# Substitutions in a minibinder against a GntR-type HTH protein

The target was an HTH gntR-type domain-containing protein from Eubacteriales.

Target sequence: MMNWAIDTKERLYQKLADEIFFRVLHGEFPPGSKLPSRTVLIKEANTSQDTLRKALVQLTVQKVLFKTRQGVYVTSDEQVLKKVRQQYIERTISKCQSALKKVNCEANIQIENEFE

Starting binder sequence: QNFRFRVNMSPKSLKKLAREMGDVTEDDIERALRESGGDVDAARRLLADTFFGDSLLVYIIFEGYLELERERRRRQ

The two are predicted to dock like this:
Amino acid sequence: MMNWAIDTKERLYQKLADEIFFRVLHGEFPPGSKLPSRTVLIKEANTSQDTLRKALVQLTVQKVLFKTRQGVYVTSDEQVLKKVRQQYIERTISKCQSALKKVNCEANIQIENEFE
Amino acid sequence: QNFRFRVNMSPKSLKKLAREMGDVTEDDIERALRESGGDVDAARRLLADTFFGDSLLVYIIFEGYLELERERRRRQ
Repeated sequence: MMNWAIDTKERLYQKLADEIFFRVLHGEFPPGSKLPSRTVLIKEANTSQDTLRKALVQLTVQKVLFKTRQGVYVTSDEQVLKKVRQQYIERTISKCQSALKKVNCEANIQIENEFE
Repeated sequence: QNFRFRVNMSPKSLKKLAREMGDVTEDDIERALRESGGDVDAARRLLADTFFGDSLLVYIIFEGYLELERERRRRQ
């Protein structure tokens, strides 16, 4: 019972936050740009208002996003983006290694930085 | 598209990782490559869109698969 609520809810908004950030890194949401409206994001991600709200709060706390009168914007702060990118990569690799450890497997997973 | 990974794991470990962390299968990867005309970068993006919320994980699994395919071709 407890696993249902924690696993499902935390994974959904965390996954959405990660996906939005992934799109920031890939340039679909460039630094300094305005995010699509909440209505558009809910439709495109096939998610709920509550899940999106939590995802946007997380990204705002991380300073990836900031709110203005005109909408929600992606930061232009390269140091913030670099820090959050590193955290995102490390968290994902750690999840992979933890999953492999549960089944007595190991892997060497390393990020290669091919851009300057 | 700047997420290049070096992934060294056995075929057994890769299958277990895919099962534990997501639903990406060999069939999904082959389908994405086929639909992308063999364009690896396009296939990677198609997979990331299909498995929304796990895009970086998909990149890791896909790179593991590509490395195993390269090894298999070298043996033939």

All structures and binding effects described here were predicted by computation, and none was measured.

## Helix contacts and the N-terminal loop

The first mutant, Y59F, removed the hydroxyl from a helix 4 tyrosine that lay against target Phe22 and His26 and hydrogen-bonded to the latter. Predicted binding was reduced, and the starting design remained the parent sequence. The mutant could not be placed reliably, but loss of the hydrogen bond was a plausible cause.

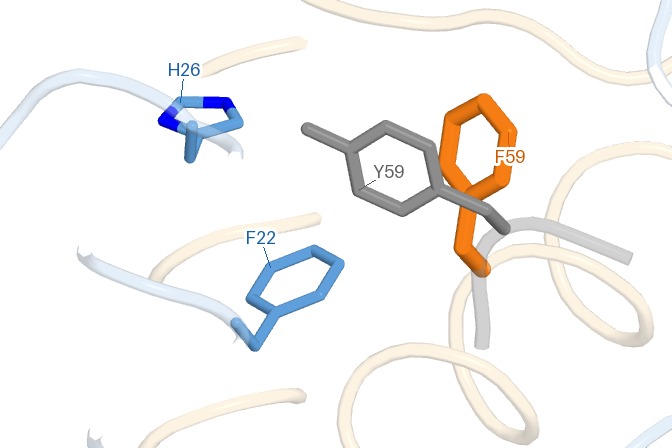
Y59F beside target Phe22 and His26, with the old side chain gray, the new one orange and target residues blue. Dashes in these pictures mark polar contacts in a single prediction; a bond that most other predictions lack is treated as absent in the text.

N2P replaced a loop asparagine that touched target Phe115. It was a winner for predicted binding and was carried forward. Pro2 rested on target Leu25 and His26, and its backbone hydrogen-bonded to target Arg85. The rigid, nonpolar ring probably settled the loop against this surface.

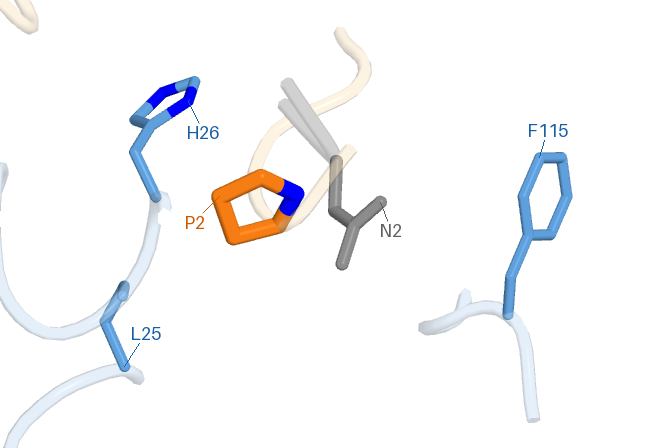
N2P with target Leu25, His26 and Phe115.

M21L altered a helix 1 methionine that had no persistent target contact in the new parent sequence. The computed verdict for binding was essentially no change, and Met21 was retained. Leu21 reached target Cys96 and Ala99, but these contacts apparently added little.

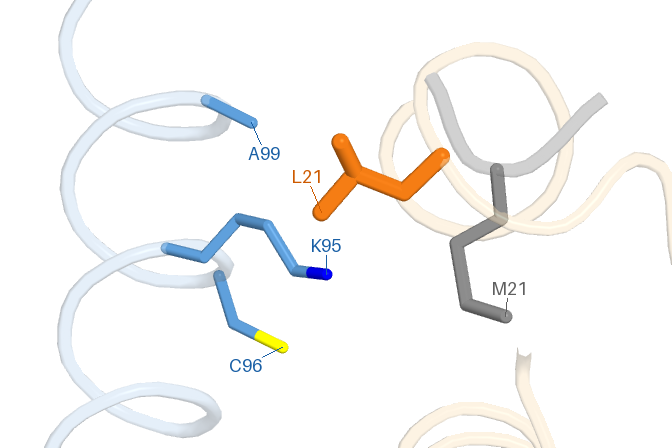
M21L with target Lys95, Cys96 and Ala99.

F5Y/L56P changed a strand residue touching target Ile111 and a helix 4 residue touching target Tyr88, Ile89 and Thr92. The pair was notable for greatly impairing predicted binding, and no dependable complex emerged. Proline may have distorted the helix, although neither substitution was tested alone.

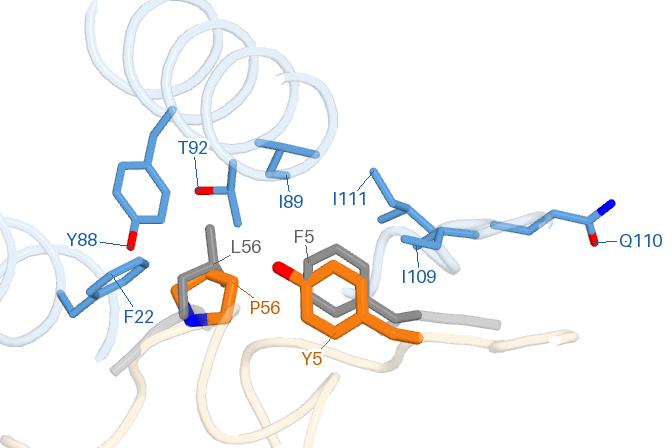
F5Y/L56P with target residues including Tyr88, Ile89, Thr92 and Ile111.

## The approach to helix 4

G53Y added a side chain to a loop glycine whose backbone hydrogen-bonded to target Glu19. Once it was introduced, the design became a weaker binder in the model. Tyr53 contacted target Lys15 and Glu19 and hydrogen-bonded to the backbone of target Ala45, but binder Pro2, Phe3 and Phe52 lost contacts. The ring may have been accommodated at their expense.

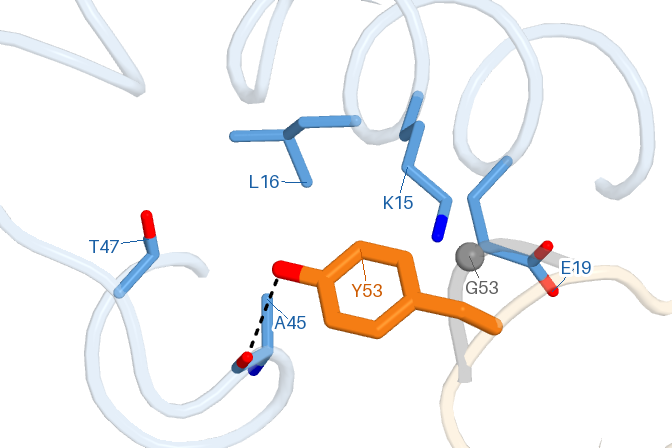
G53Y with target residues including Lys15, Glu19 and Ala45.

S55G removed a helix 4 side chain that hydrogen-bonded to target Glu19 and touched target Phe22. It appeared highly beneficial to predicted binding and joined N2P in the parent sequence. Gly55 only grazed Phe22, and the salt bridge from binder Asp49 to target Arg23 disappeared. However, binder Phe3, Lys12 and Arg45 gained contacts with target Arg85, Cys105 and His26, respectively, suggesting that the smaller residue let the whole binder seat better.

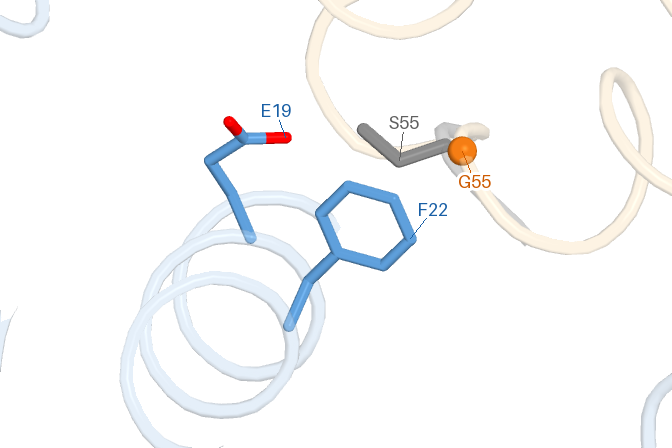
S55G with target Glu19 and Phe22.

## The N-terminal segment and helix 1

P2N restored asparagine where proline had engaged target Leu25, His26 and Arg85. Predicted binding after this reversion was sharply reduced. Asn2 merely brushed target His26, Arg85 and Asn113, supporting the inference that proline anchored the loop.

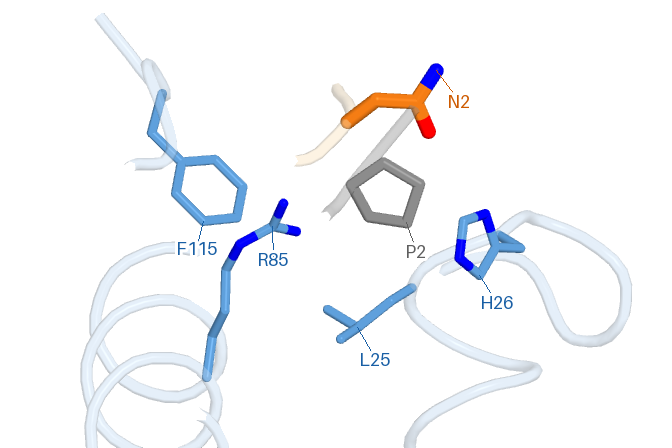
P2N with target Leu25, His26, Arg85 and Phe115.

R6A shortened a strand arginine that paired backbone to backbone with target Gln110 and formed a salt bridge with target Glu112. It was a loser for modelled binding by a wide margin. Ala6 kept the backbone hydrogen bond but lost Glu112, so the long, positive side chain probably mattered. The salt bridge from binder Arg45 to target Glu28 was also lost.

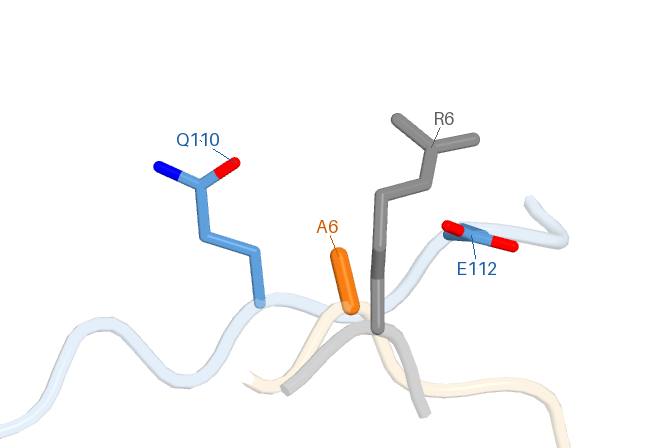
R6A with target Gln110 and Glu112.

K12L replaced a helix 1 lysine that lay against target Cys105. The predicted verdict for binding was impairment. Leu12 made no lasting contact with the target, perhaps because it lacked the reach of lysine.

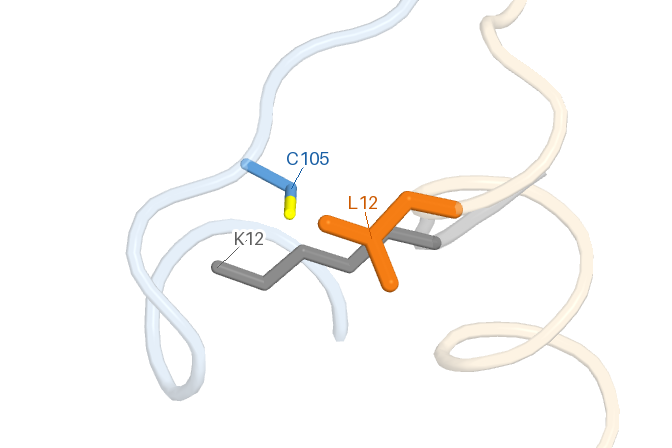
K12L with target Cys105.

## The hydrophobic face and the paired strand

L56F enlarged the helix 4 leucine seated on target Tyr88, Ile89 and Thr92. It merited attention because it severely impaired predicted binding. Phe56 gained target Phe22 and Leu25 but lost Ile89, while binder Phe3 lost target Arg85 and Tyr88. The two binder rings may have competed for space.

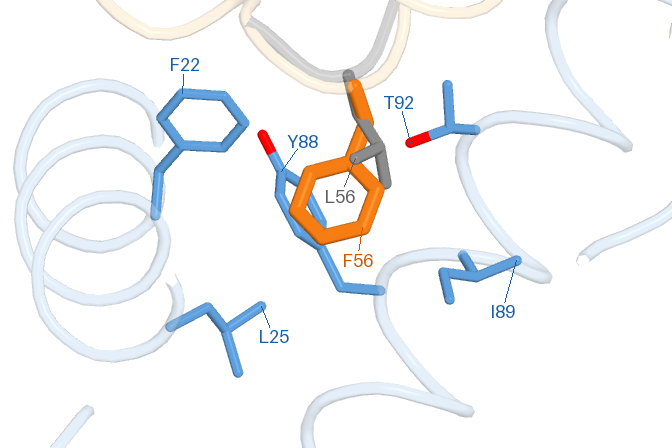
L56F with target Phe22, Leu25, Tyr88, Ile89 and Thr92.

A48S added a hydroxyl to a helix 3 alanine resting on target Phe22. With it, the design became a much weaker predicted binder. Ser48 only skimmed target Glu19 and Phe22, and the binder's N-terminal loop rearranged, with Pro2 leaving target Leu25 and Arg85. A polar group probably suited the aromatic surface poorly.

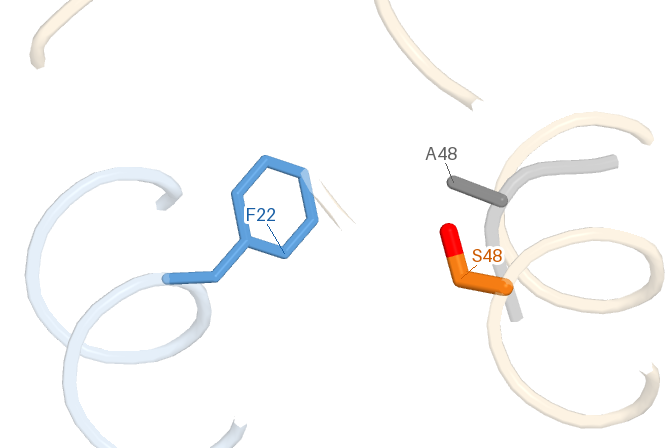
A48S with target Phe22.

R6L/S13L replaced the arginine that engaged target Gln110 and Glu112, along with a helix 1 serine touching target Leu100. The combination appeared strongly detrimental to computed binding. Leu13 touched target Leu100 and Ala107, and the binder shifted so that its residues 4, 6 and 8 paired with target Glu114, Glu112 and Gln110. The slipped strand register and missing salt bridge were plausible causes, but the effects of the substitutions could not be separated.

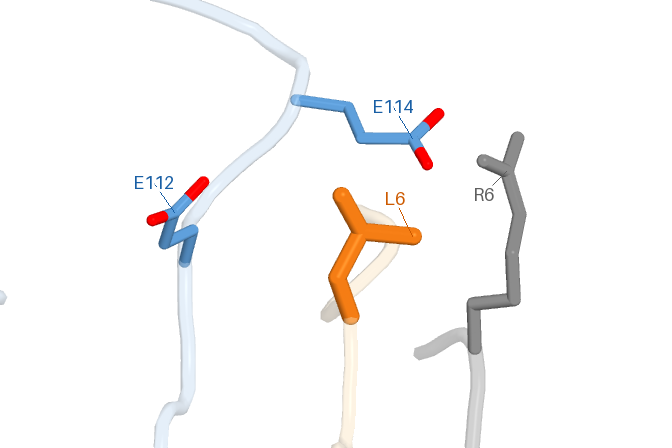
R6L with target Glu112 and Glu114, with the old binder laid onto the new pose.

R6L/L56Y combined the same strand substitution with a tyrosine in place of the leucine touching target Tyr88, Ile89 and Thr92. Predicted binding was greatly reduced. Leu6 kept the original backbone pairing but could not form the salt bridge. Tyr56 extended to target Phe22 and Leu25, and binder Pro2 lost its contacts. Lost charge, aromatic crowding or both may have been responsible.

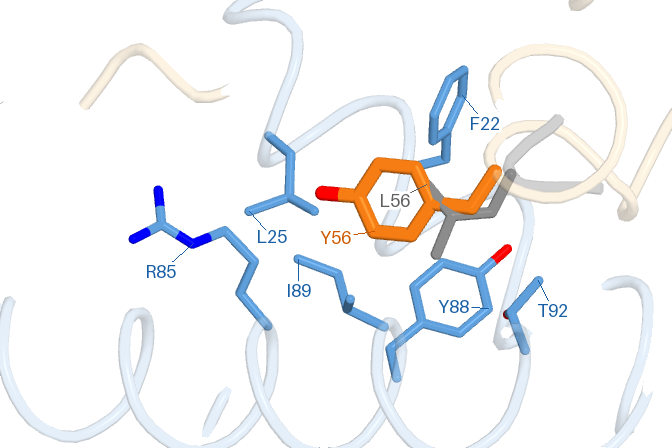
L56Y with target residues including Phe22, Leu25, Tyr88 and Ile89.

## Helix 1 and the interface loops

L17Y changed a helix 1 leucine in contact with target Cys96. It was a heavy loser for predicted binding. No reliable bound arrangement was obtained, so a poor fit of the larger, more polar ring remained a conjecture.

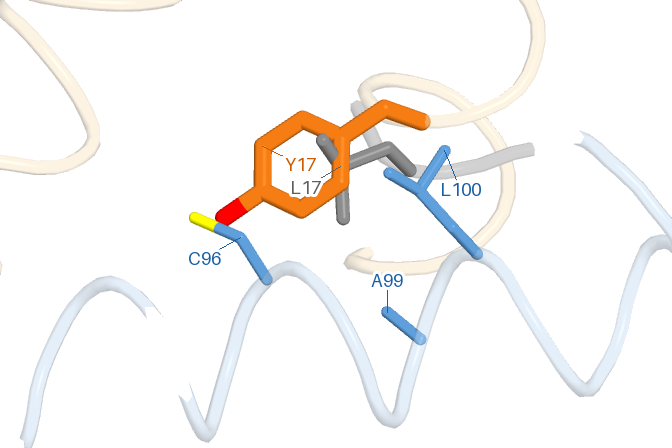
L17Y with target Cys96, Ala99 and Leu100.

R4N replaced a loop arginine that lay against target Glu112 and shared a backbone hydrogen bond with it. The modelled verdict was impaired binding. Asn4 preserved both interactions, so the contacts did not explain the result, although less positive charge near an acidic stretch of the target may have contributed.

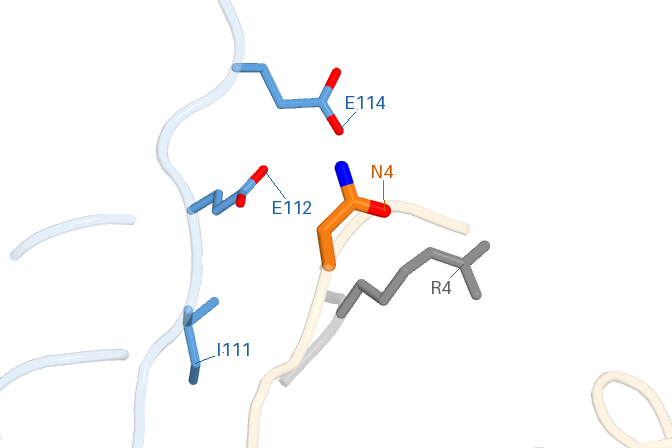
R4N with target Ile111, Glu112 and Glu114.

S13A/F52P altered the helix 1 serine touching target Leu100 and a loop phenylalanine touching target Leu16, Glu19 and Ala45. The pair was notable for improving predicted binding, and both substitutions entered the parent sequence. Ala13 kept Leu100 and added target Cys105, whereas Pro52 retained only Glu19. A better nonpolar fit at position 13 or a stiffer loop at 52 could have accounted for the gain, but neither was isolated.

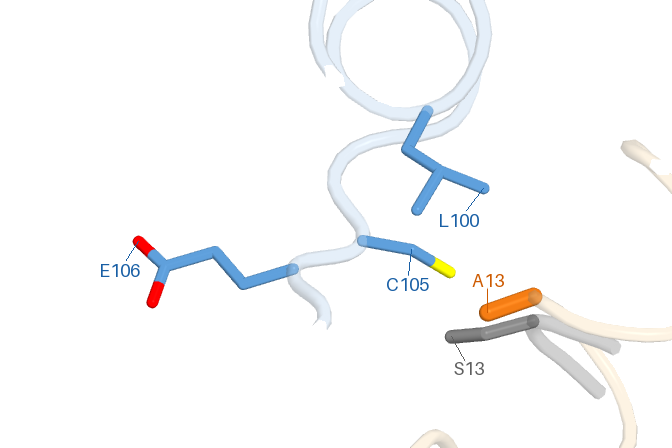
S13A with target Leu100, Cys105 and Glu106.

K16L replaced a helix 1 lysine lying across target Ala99, Leu100 and Val103. The mutant was predicted to bind neither appreciably more tightly nor more weakly, and Lys16 was kept. Leu16 still touched Leu100 and Val103, suggesting that the hydrocarbon portion of either side chain could serve.

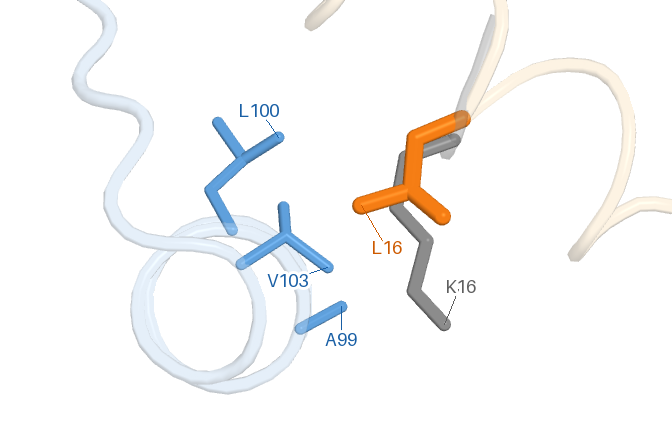
K16L with target Ala99, Leu100 and Val103.

F3N/A48P changed the loop phenylalanine nestled among target Phe22, Leu25, His26, Arg85, Tyr88 and Ile89, together with the helix 3 alanine on target Phe22. The pair appeared very detrimental to predicted binding, and the binder's position was left uncertain. Loss of a hydrophobic anchor, disruption of the helix by proline, or both could have been the cause.

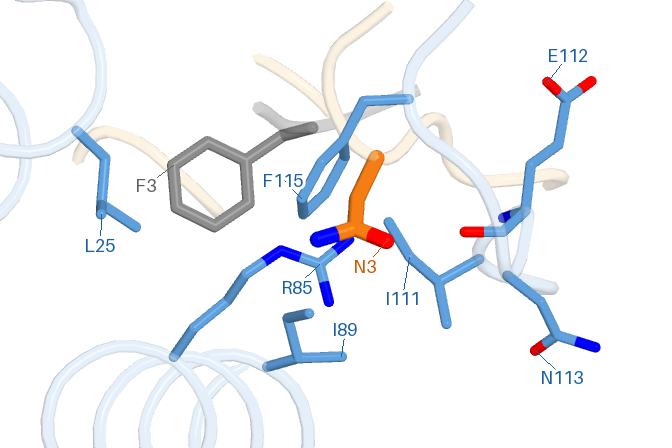
F3N laid onto the earlier design's pose, with target residues including Leu25, Arg85, Ile89 and Ile111.

## The interface as a whole

The best design carried N2P/S13A/F52P/S55G. Its predicted binding was far better than that of the starting design, and its interface was modelled with confidence.

Final binder sequence: QPFRFRVNMSPKALKKLAREMGDVTEDDIERALRESGGDVDAARRLLADTFPGDGLLVYIIFEGYLELERERRRRQ

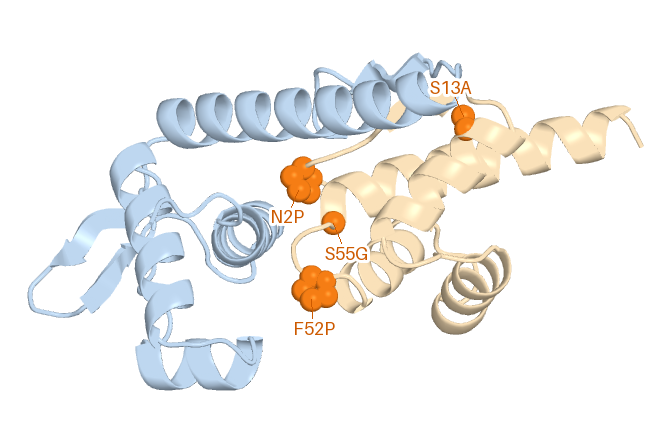
The final complex, with the target pale blue, the binder pale orange and side chains that differ from the start as orange spheres.

The predictions favored closely fitted nonpolar side chains on the target face formed by Phe22, Leu25, His26, Tyr88 and Ile89. On the binder, these were a rigid Pro2, an aromatic Phe3, a small Ala48 and an aliphatic Leu56, with Tyr59 adding a hydrogen bond. They also favored a binder strand paired in register with target residues 108 to 112, with arginine at binder positions 4 and 6, although the Arg6 salt bridge was absent from the final model. In helix 1, Lys12 and Leu17 were preferred, while positions 16 and 21 tolerated leucine. Near target Glu19, glycine was favored at binder positions 53 and 55, and Pro52 was supported only in combination with Ala13 in helix 1.

The predictions argued against aromatic bulk at binder positions 17, 53 and 56, against adding a hydroxyl at 48 or removing it at 59, and against the neutral replacements tried at 4, 6 and 12. Helical prolines at 48 and 56 were also disfavored, though seen only in double mutants. Overall, they favored side chains that let the whole binder sit well over larger ones that gained local contacts while displacing others.